# Shaping a nanobody against a Micrococcales nuclease

The target, a nuclease from Micrococcales: MSNPSRTDVLPIQEVVAKASPSAWLDGLVLSSRPAELTVVLLDGGVRTLTTGAGAPVGEPVAVHPVAELVAVGGVWFSARAEVAVEA

The starting nanobody, numbered sequentially along its chain: QVQLQESGGGLVQPGGSLRLSCTASESNVRFLLMGWYRQISGKERELVARIMLATGATDYSDSVKGRFTITRDNTKNTVYLQMNSLKRGDTAVYYCNAYYLLGDEVHEIWGQGTQVTVSS

Predicted complex (target, then binder):
């Protein structure tokens, strides 16, 4: 069965996110490019995420760093935080 | 251009209260996220409280939970930090921080800082 929106999120990610609902962090989109979102979170962190999710700049989002998800408009997408590389 | 104006700092005794306010100088941009950081002398700047202006969602550092409350007035582009039950350890310079949308870009801006001193 092929469903484009569902091939992005694995069942294990859903299990982890549902088991740890307090790990969701609210934030907003700082920039959006193909396969890349940069977000600022309420906790003060800025994250660059590799994700198929798209959202307008300034859009409210939530990030689950343990399950590696981003929620846009209540829809979950796989989202991997980039490891910081010393410039 | 865009500036943040802080007010409400000062000297207060332990157990007292202060209310900080931060007002954006421009109304032609859309502010998205506002809050306060503080810098205790000799330490790194730390988050105190933040609020998402569209949703009202908030976050607080553990050291201020239950004592500080951040609120918003979107009609004035202003946020307030109500600081109750102040302790000597709250002595710091408090900086307003904001993210705003101009065109299709988000920009970050900092206030000049306001001193809060808890002493007797």
């Amino acid at each position: 069965m092929s469903n484009p929106s569902r091939t992005d999120v694995l069942p294990i990610q859903e299990v982890v996110a549902k088991a740890s609902p307090s790990a969701w962090l609210d934030g907003l989109v700082l920039s959006s490019r193909p396969a890349e979102l940069t977000v600022v979170l309420l906790d003060g962190g800025v994250r660059t995420l590799t994700t198929g999710a798209g959202a307008p700049v300034g859009e409210p989002v939530a990030v689950h760093p343990v399950a590696e998800l981003v929620a846009v408009g209540g829809v979950w997408f796989s989202a991997r935080a980039e490891v910081a590389v010393e410039a | 251009q865009v500036q943040l104006q802080e007010s409400g700092g000062g000297l207060v005794q332990p157990g007292g209260s202060l209310r900080l306010s931060c007002t954006a100088s421009e109304s032609n941009v859309r502010f998205l996220l506002m809050g306060w950081y503080r810098q205790i002398s000799g330490k790194e700047r730390e988050l105190v409280a933040r609020i998402m202006l569209a949703t009202g969602a908030t976050d607080y550092s553990d050291s201020v939970k239950g004592r500080f409350t951040i609120t918003r007035d979107n009609t004035k582009n202003t946020v307030y930090l109500q600081m109750n039950s102040l302790k000597r350890g709250d002595t710091a310079v408090y900086y307003c921080n904001a993210y705003y949308l101009l065109g299709d870009e988000v920009h970050e801006i900092w206030g000049q800082g306001t001193q809060v001193t808890v002493s007797s």

All structures and binding effects here are computed estimates that only experiments could confirm.

## The CDR loops and the target's strands

Trial 1. What happens with asparagine in place of the binder's Asp104, a CDR3 residue that only grazes target Val57?

Prediction: Binding is essentially unchanged in the model, and the starting design remains the baseline. Asn104 also grazes Val57, while binder Met52 gains a contact with target Leu28. The negative charge at 104 seems to matter little.

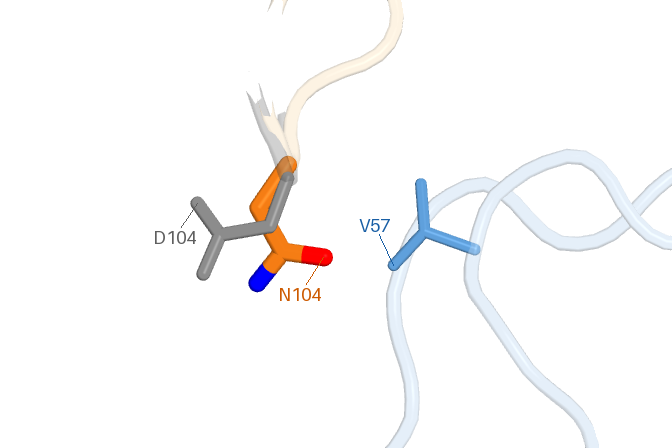
Asparagine in place of Asp104 near target Val57, with the old side chain gray, the new one orange and target residues blue. Throughout, dashed lines are the polar contacts of just the one model drawn; a bond that most other predictions lack is treated as absent in the text.

Trial 2. What about phenylalanine in place of Leu32, isoleucine in place of Leu33 and glutamate in place of Asp59? In CDR1, Leu32 meets target Leu28 and Gly58, and Leu33 meets target Leu28 and Val40. In CDR2, Asp59 lies against target Leu42 and Asp43.

Prediction: The variant is far less likely to bind, by the model, and is dropped. It cannot be placed reliably on the target. The CDR1 side chains stay hydrophobic but change shape, which may spoil their fit, although Glu59 could also be responsible.

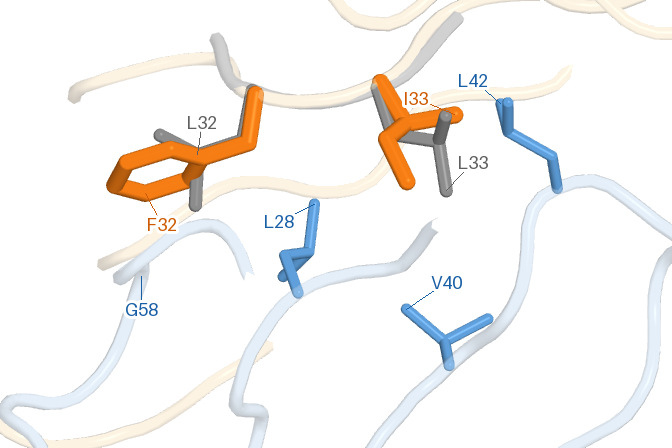
Phenylalanine at 32 and isoleucine at 33, laid onto the earlier pose, with target Leu28, Val40, Leu42 and Gly58.

Trial 3. What follows from methionine in place of Ile51 in CDR2 and tyrosine in place of Asp104? The old residues brush target Leu42 and Val57, respectively.

Prediction: Computed affinity holds about level, so the baseline stays. Both contacts remain faint, suggesting that even a large ring at 104 finds little surface to use.

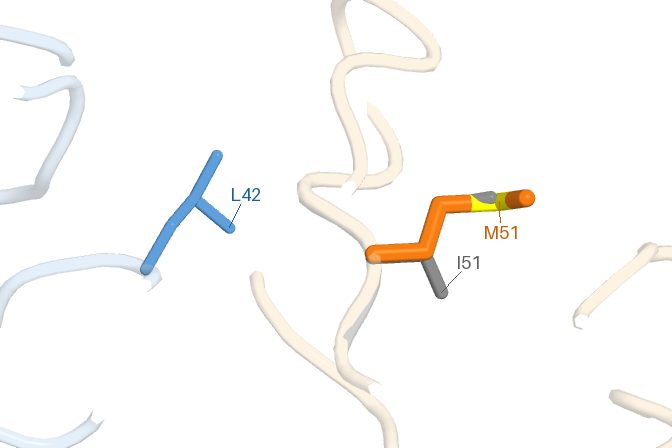
Methionine in place of Ile51, near target Leu42.

Trial 4. What if CDR3 has valine in place of Tyr99 and glutamine in place of Val106? Tyr99 covers target Leu30 and Val40, and Val106 sits against target Leu30 and Val57.

Prediction: Modelled affinity falls sharply, with no dependable binding geometry, and the pair is discarded. Valine lacks tyrosine's reach, and glutamine brings a polar amide to a hydrophobic patch. Either could be costly.

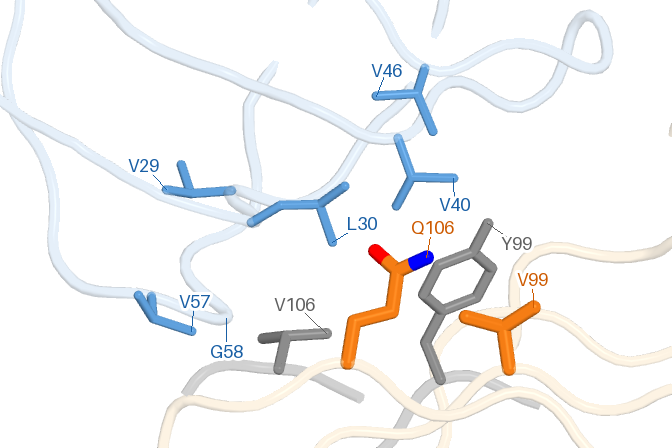
Valine at 99 and glutamine at 106, with target Leu30, Val40, Val57 and nearby residues.

Trial 5. How does the binder fare with phenylalanine in place of Arg50 and tryptophan in place of Val106? Arg50, in CDR2, hydrogen-bonds to the backbone of target Leu41 and leans on target Leu42. Val106 meets target Leu30 and Val57.

Prediction: The predicted effect is strongly negative, and neither mutation is kept. The model settles on no clear complex. Phenylalanine's ring cannot replace the hydrogen bond, and tryptophan may be too bulky for valine's space.

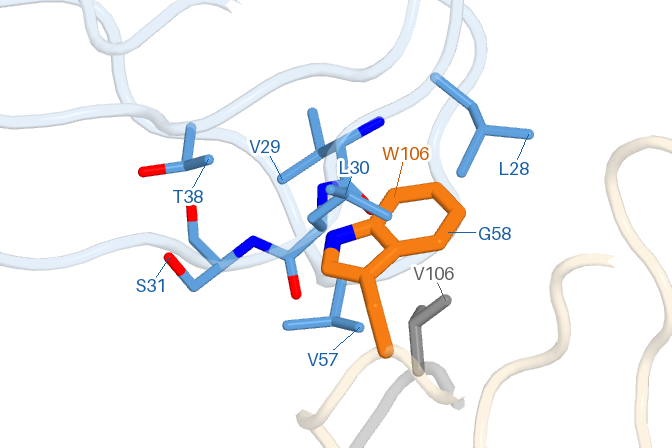
Tryptophan in place of Val106, laid onto the earlier pose, with target Leu28, Leu30, Val57 and their neighbours.

Trial 6. What comes of glutamate in place of both Leu32 and Asp59, with alanine in place of Tyr99? Leu32 contacts target Leu28 and Gly58, Asp59 target Leu42 and Asp43, and Tyr99 target Leu30 and Val40.

Prediction: Computed binding is greatly reduced and the placement uncertain, so the baseline stands. Possible causes include a charge beside target Leu28, a longer acid near target Asp43, and loss of the tyrosine ring.

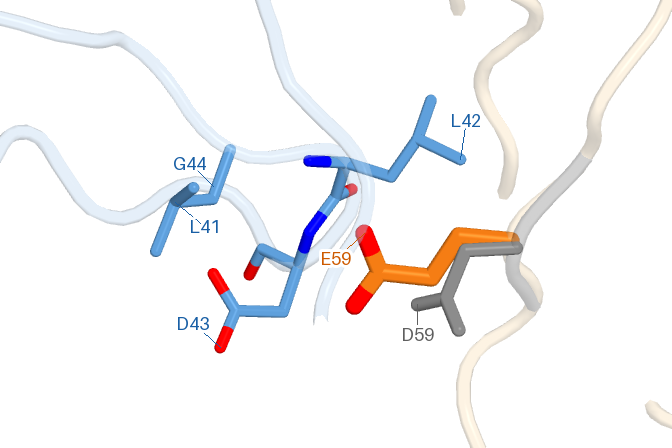
Glutamate in place of Asp59, laid onto the earlier pose, with target Leu41, Leu42, Asp43 and Gly44.

Trial 7. What does serine do in place of Glu105, a CDR3 residue in marginal contact with target Val57?

Prediction: The predicted effect is neutral, and serine is not adopted. It touches Val57 just as lightly, so this position probably contributes little.

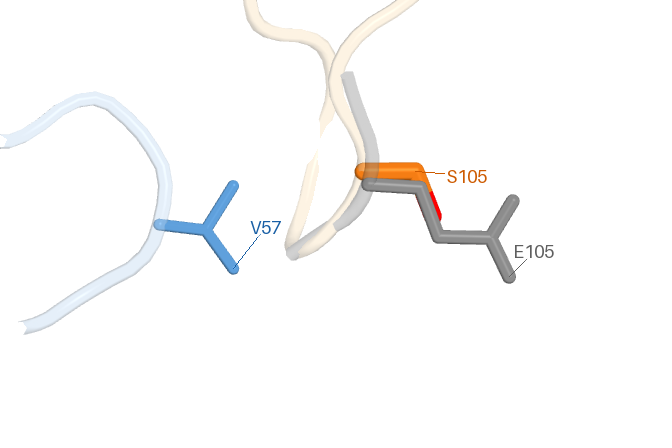
Serine in place of Glu105, near target Val57.

## Around target Leu28, Val40 and Leu42

Trial 8. What happens with methionine in place of Leu33 and leucine in place of Met52? Leu33 contacts target Leu28 and Val40, while Met52, in CDR2, lies along target Asp26, Gly27 and Leu42.

Prediction: Modelled affinity rises substantially, making this the new baseline. Both positions keep their partners, with Met33 adding target Leu42 and Leu52 adding target Leu28. Binder Arg50 gains a hydrogen bond to the Leu42 backbone, and binder Thr55 now meets target Pro60. The longer, flexible methionine and compact leucine may together fit this hydrophobic surface more closely.

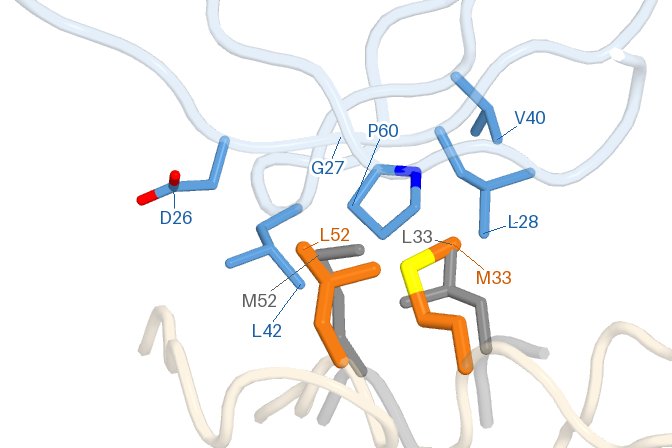
Methionine at 33 and leucine at 52, with target Asp26, Gly27, Leu28, Val40, Leu42 and Pro60.

Trial 9. What about leucine in place of Met33 and glycine in place of Asp104? Met33 spans target Leu28, Val40 and Leu42, whereas Asp104 skims target Val57.

Prediction: Computed binding is reduced, so the baseline is retained. Leu33 misses target Leu42, and Gly104 still skims Val57. Binder Arg50 loses its bond to the Leu42 backbone, binder Leu32 leaves target Gly58, and binder Asp59 leaves target Asp43. Since 104 tolerated other residues, losing methionine is the likelier cause, though glycine could loosen CDR3.

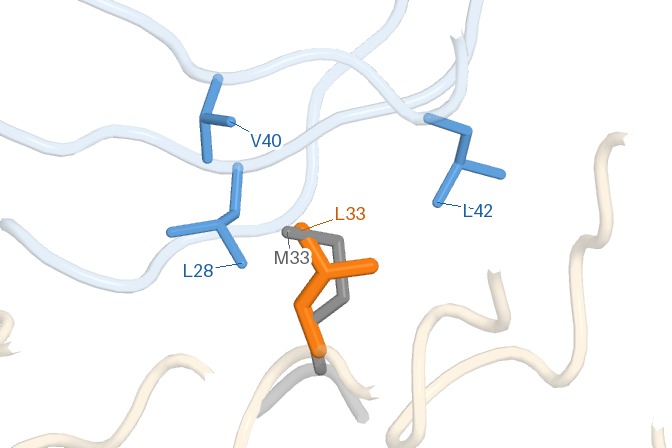
Leucine in place of Met33, with target Leu28, Val40 and Leu42.

Trial 10. What follows from proline in place of Thr55 in CDR2 and leucine in place of Tyr99? Thr55 rests on target Pro60, and Tyr99 on target Leu30 and Val40.

Prediction: The variant is less likely to bind, by the model, and is set aside. Pro55 hardly reaches target Pro60, and Leu99 keeps only a glancing contact with target Val40. Also lost are binder Met33's contact with Val40, binder Leu52's with target Asp26, and binder Arg50's bond to the target Leu42 backbone. Leucine may be too short, and proline may distort CDR2.

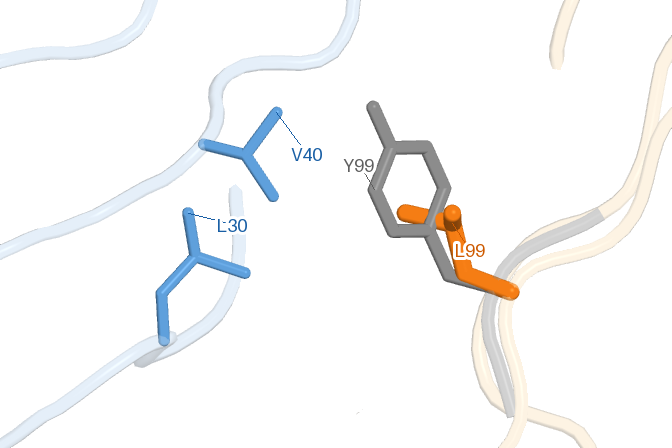
Leucine in place of Tyr99, with target Leu30 and Val40.

Trial 11. What if the binder has valine in place of Met33, methionine in place of Ala57 and alanine in place of Val106? Met33 meets target Leu28, Val40 and Leu42. Ala57, in CDR2, meets target Asp26, and Val106 now contacts target Leu28, Leu30 and Val57.

Prediction: Modelled affinity falls steeply, no trustworthy complex emerges, and all three are rejected. Shrinking 33 and 106 could leave gaps, while methionine could crowd target Asp26.

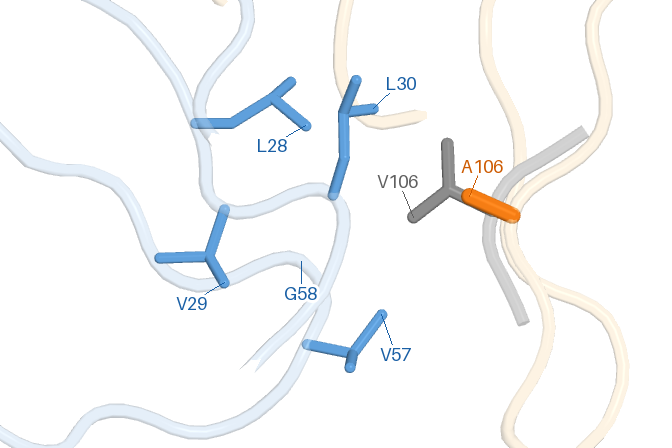
Alanine in place of Val106, laid onto the earlier pose, with target Leu28, Val29, Leu30, Val57 and Gly58.

Trial 12. What does asparagine do in place of Arg50, which hydrogen-bonds to the backbones of target Leu41 and Leu42 and also lies against Leu42?

Prediction: Computed binding is improved, and Asn50 joins the baseline. It keeps both interactions with Leu42 but gives up the Leu41 bond. Binder Leu32 loses target Gly58, and binder Leu52 loses target Asp26 and Leu42. These losses do not explain the gain. Perhaps a short, neutral amide bonds to the backbone without the cost of burying a long, charged side chain.

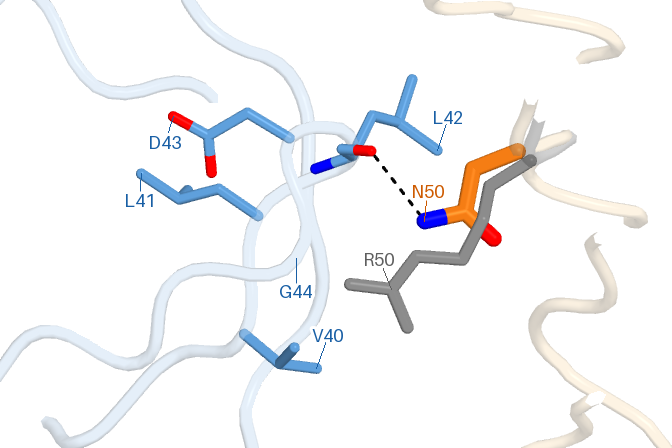
Asparagine in place of Arg50, with target Val40, Leu41, Leu42, Asp43 and Gly44.

Trial 13. How does the binder fare with isoleucine in place of both Leu32 and Tyr99? Leu32 touches target Leu28, and Tyr99 target Leu30 and Val40.

Prediction: The predicted effect is severely negative, with no convincing placement, so the baseline holds. Isoleucine is hydrophobic, but it branches close to the backbone and has no broad ring, so it may fit poorly at either site.

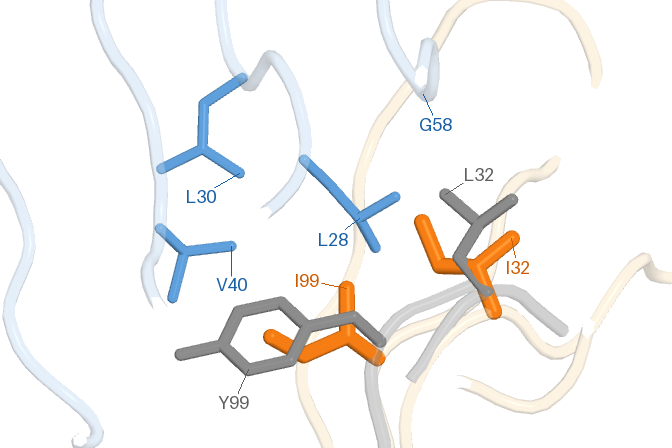
Isoleucine at 32 and 99, with target Leu28, Leu30, Val40 and Gly58.

## CDR2 and its neighbours

Trial 14. What comes of serine in place of Ala54, leucine in place of Thr58 and methionine in place of Asp59? Ala54 has no consistent partner, Thr58 brushes target Leu42, and Asp59 sits against it.

Prediction: Modelled affinity rises, and all three enter the baseline. Met59 contacts both target Leu42 and Asp43, while Ser54 grazes target Pro60 and Leu58 grazes Leu42. Methionine plausibly covers the leucine and removes repulsion from Asp43, but its share of the gain is not isolated.

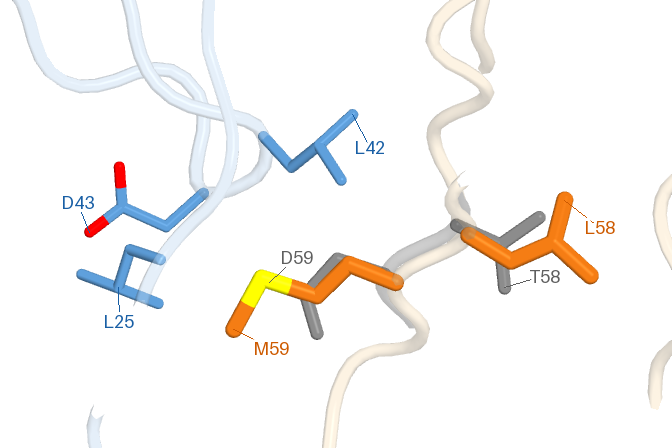
Leucine at 58 and methionine at 59, with target Leu25, Leu42 and Asp43.

Trial 15. What happens with isoleucine in place of Leu52, which now lies against target Gly27 and Leu28?

Prediction: Computed binding is about unchanged, and Leu52 stays. Ile52 keeps Gly27 and trades Leu28 for target Asp26 and Leu42. Binder Met33 gains target Val40, but it and binder Val106 lose Leu28. The exchanges appear to balance.

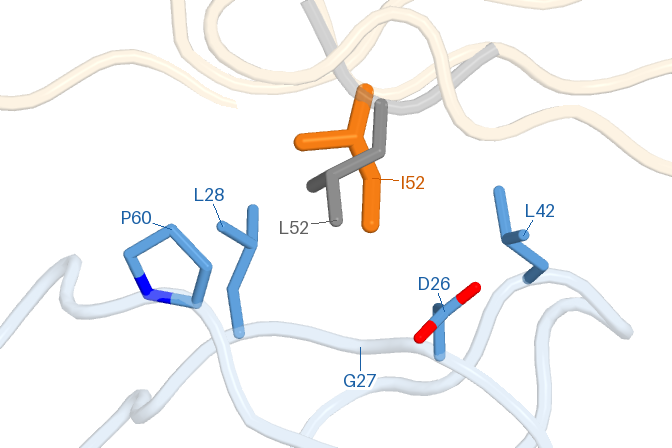
Isoleucine in place of Leu52, with target Asp26, Gly27, Leu28, Leu42 and Pro60.

Trial 16. What about glycine in place of Asn50, tyrosine in place of Ser54 and asparagine in place of Leu101? Asn50 lies against target Leu42 and bonds to its backbone. Ser54 skims target Pro60, and Leu101, in CDR3, skims target Val57.

Prediction: This variant is much less likely to bind, by the model, and is not kept. Gly50 loses the hydrogen bond and scarcely meets target Leu42, and Asn101 remains peripheral. Tyr54 settles against target Pro60, binder Met33 gains target Val40, and binder Leu52 gains Leu42. The loss at 50 probably outweighs these additions.

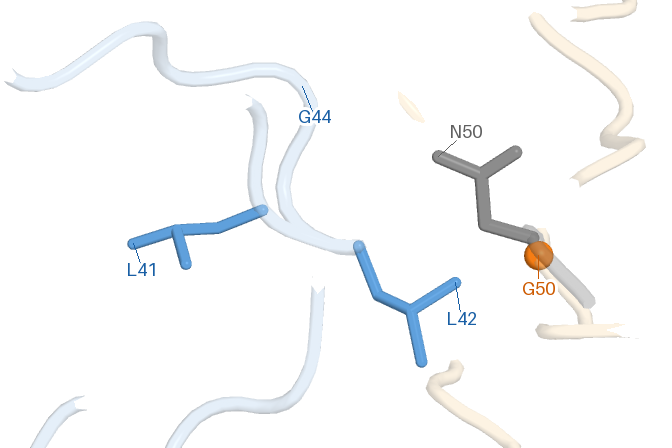
Glycine in place of Asn50, with target Leu41, Leu42 and Gly44.

Trial 17. What follows from leucine in place of Met33, arginine in place of Asn50 and aspartate in place of Met59, all starting residues? Met33 contacts target Leu28 and Leu42, Asn50 touches and hydrogen-bonds to Leu42, and Met59 meets Leu42 and target Asp43.

Prediction: Computed binding is greatly reduced, leaving the baseline in place. Leu33 trades target Leu42 for Val40, and Asp59 loses target Asp43. Arg50 still touches Leu42 but bonds to the target Leu41 backbone instead. Together, the three baseline residues appear to hold Leu42 more effectively.

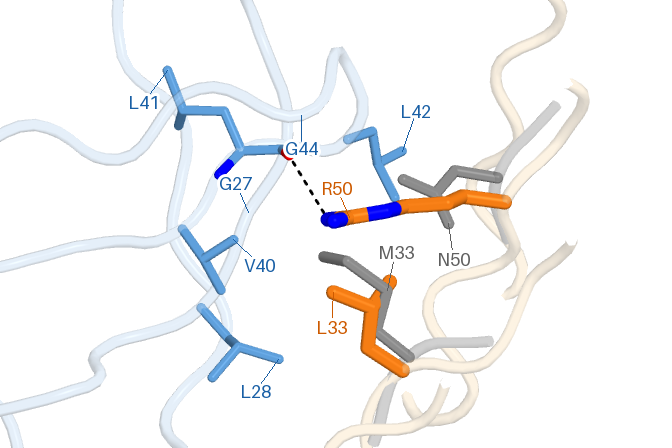
Leucine at 33 and arginine at 50, with target Leu28, Val40, Leu41, Leu42 and nearby glycines.

## What this target wants from a binder

The best design comes from trial 14 and carries Met33, Asn50, Leu52, Ser54, Leu58 and Met59. Its interface is modelled with confidence, and its predicted binding is much improved over the start.

Final sequence: QVQLQESGGGLVQPGGSLRLSCTASESNVRFLMMGWYRQISGKERELVANILLSTGALMYSDSVKGRFTITRDNTKNTVYLQMNSLKRGDTAVYYCNAYYLLGDEVHEIWGQGTQVTVSS

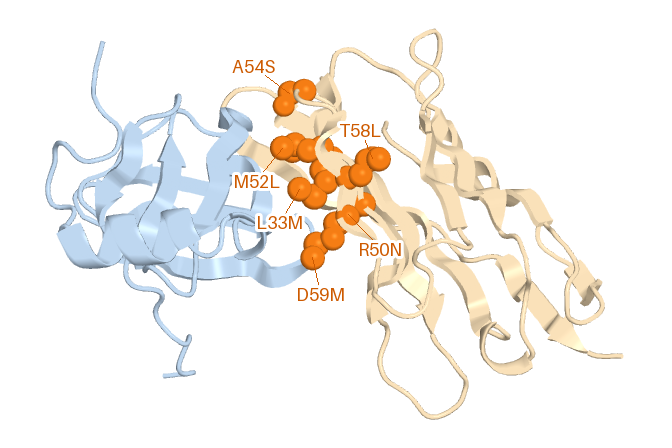
The final complex, with the target pale blue, the binder pale orange and side chains that differ from the start as orange spheres.

The predictions favor well-fitted hydrophobic side chains around one backbone hydrogen bond. At target Leu42, they favor a short amide, binder Asn50, flanked by flexible methionines at 33 and 59. Only the asparagine's benefit was seen in isolation. Binder Met59 and framework Leu47 also meet target Asp43.

Target Leu28 is covered by binder Leu32, Met33, Leu52 and Val106, with isoleucine about equally acceptable at 52. The binder's broad Tyr99 ring spans target Leu30 and Val40, and compact Val106 also reaches target Leu30 and Val57. Binder Thr55 and Ala57 add contacts with target Pro60 and Asp26, respectively, while binder positions 51, 104 and 105 look tolerant.

The predictions argue against removing the hydrogen-bonding side chain at binder position 50, placing an acid at 59, or replacing Leu32, Tyr99 or Val106. These cautions all come from combined mutations, so the cost of each alone remains uncertain.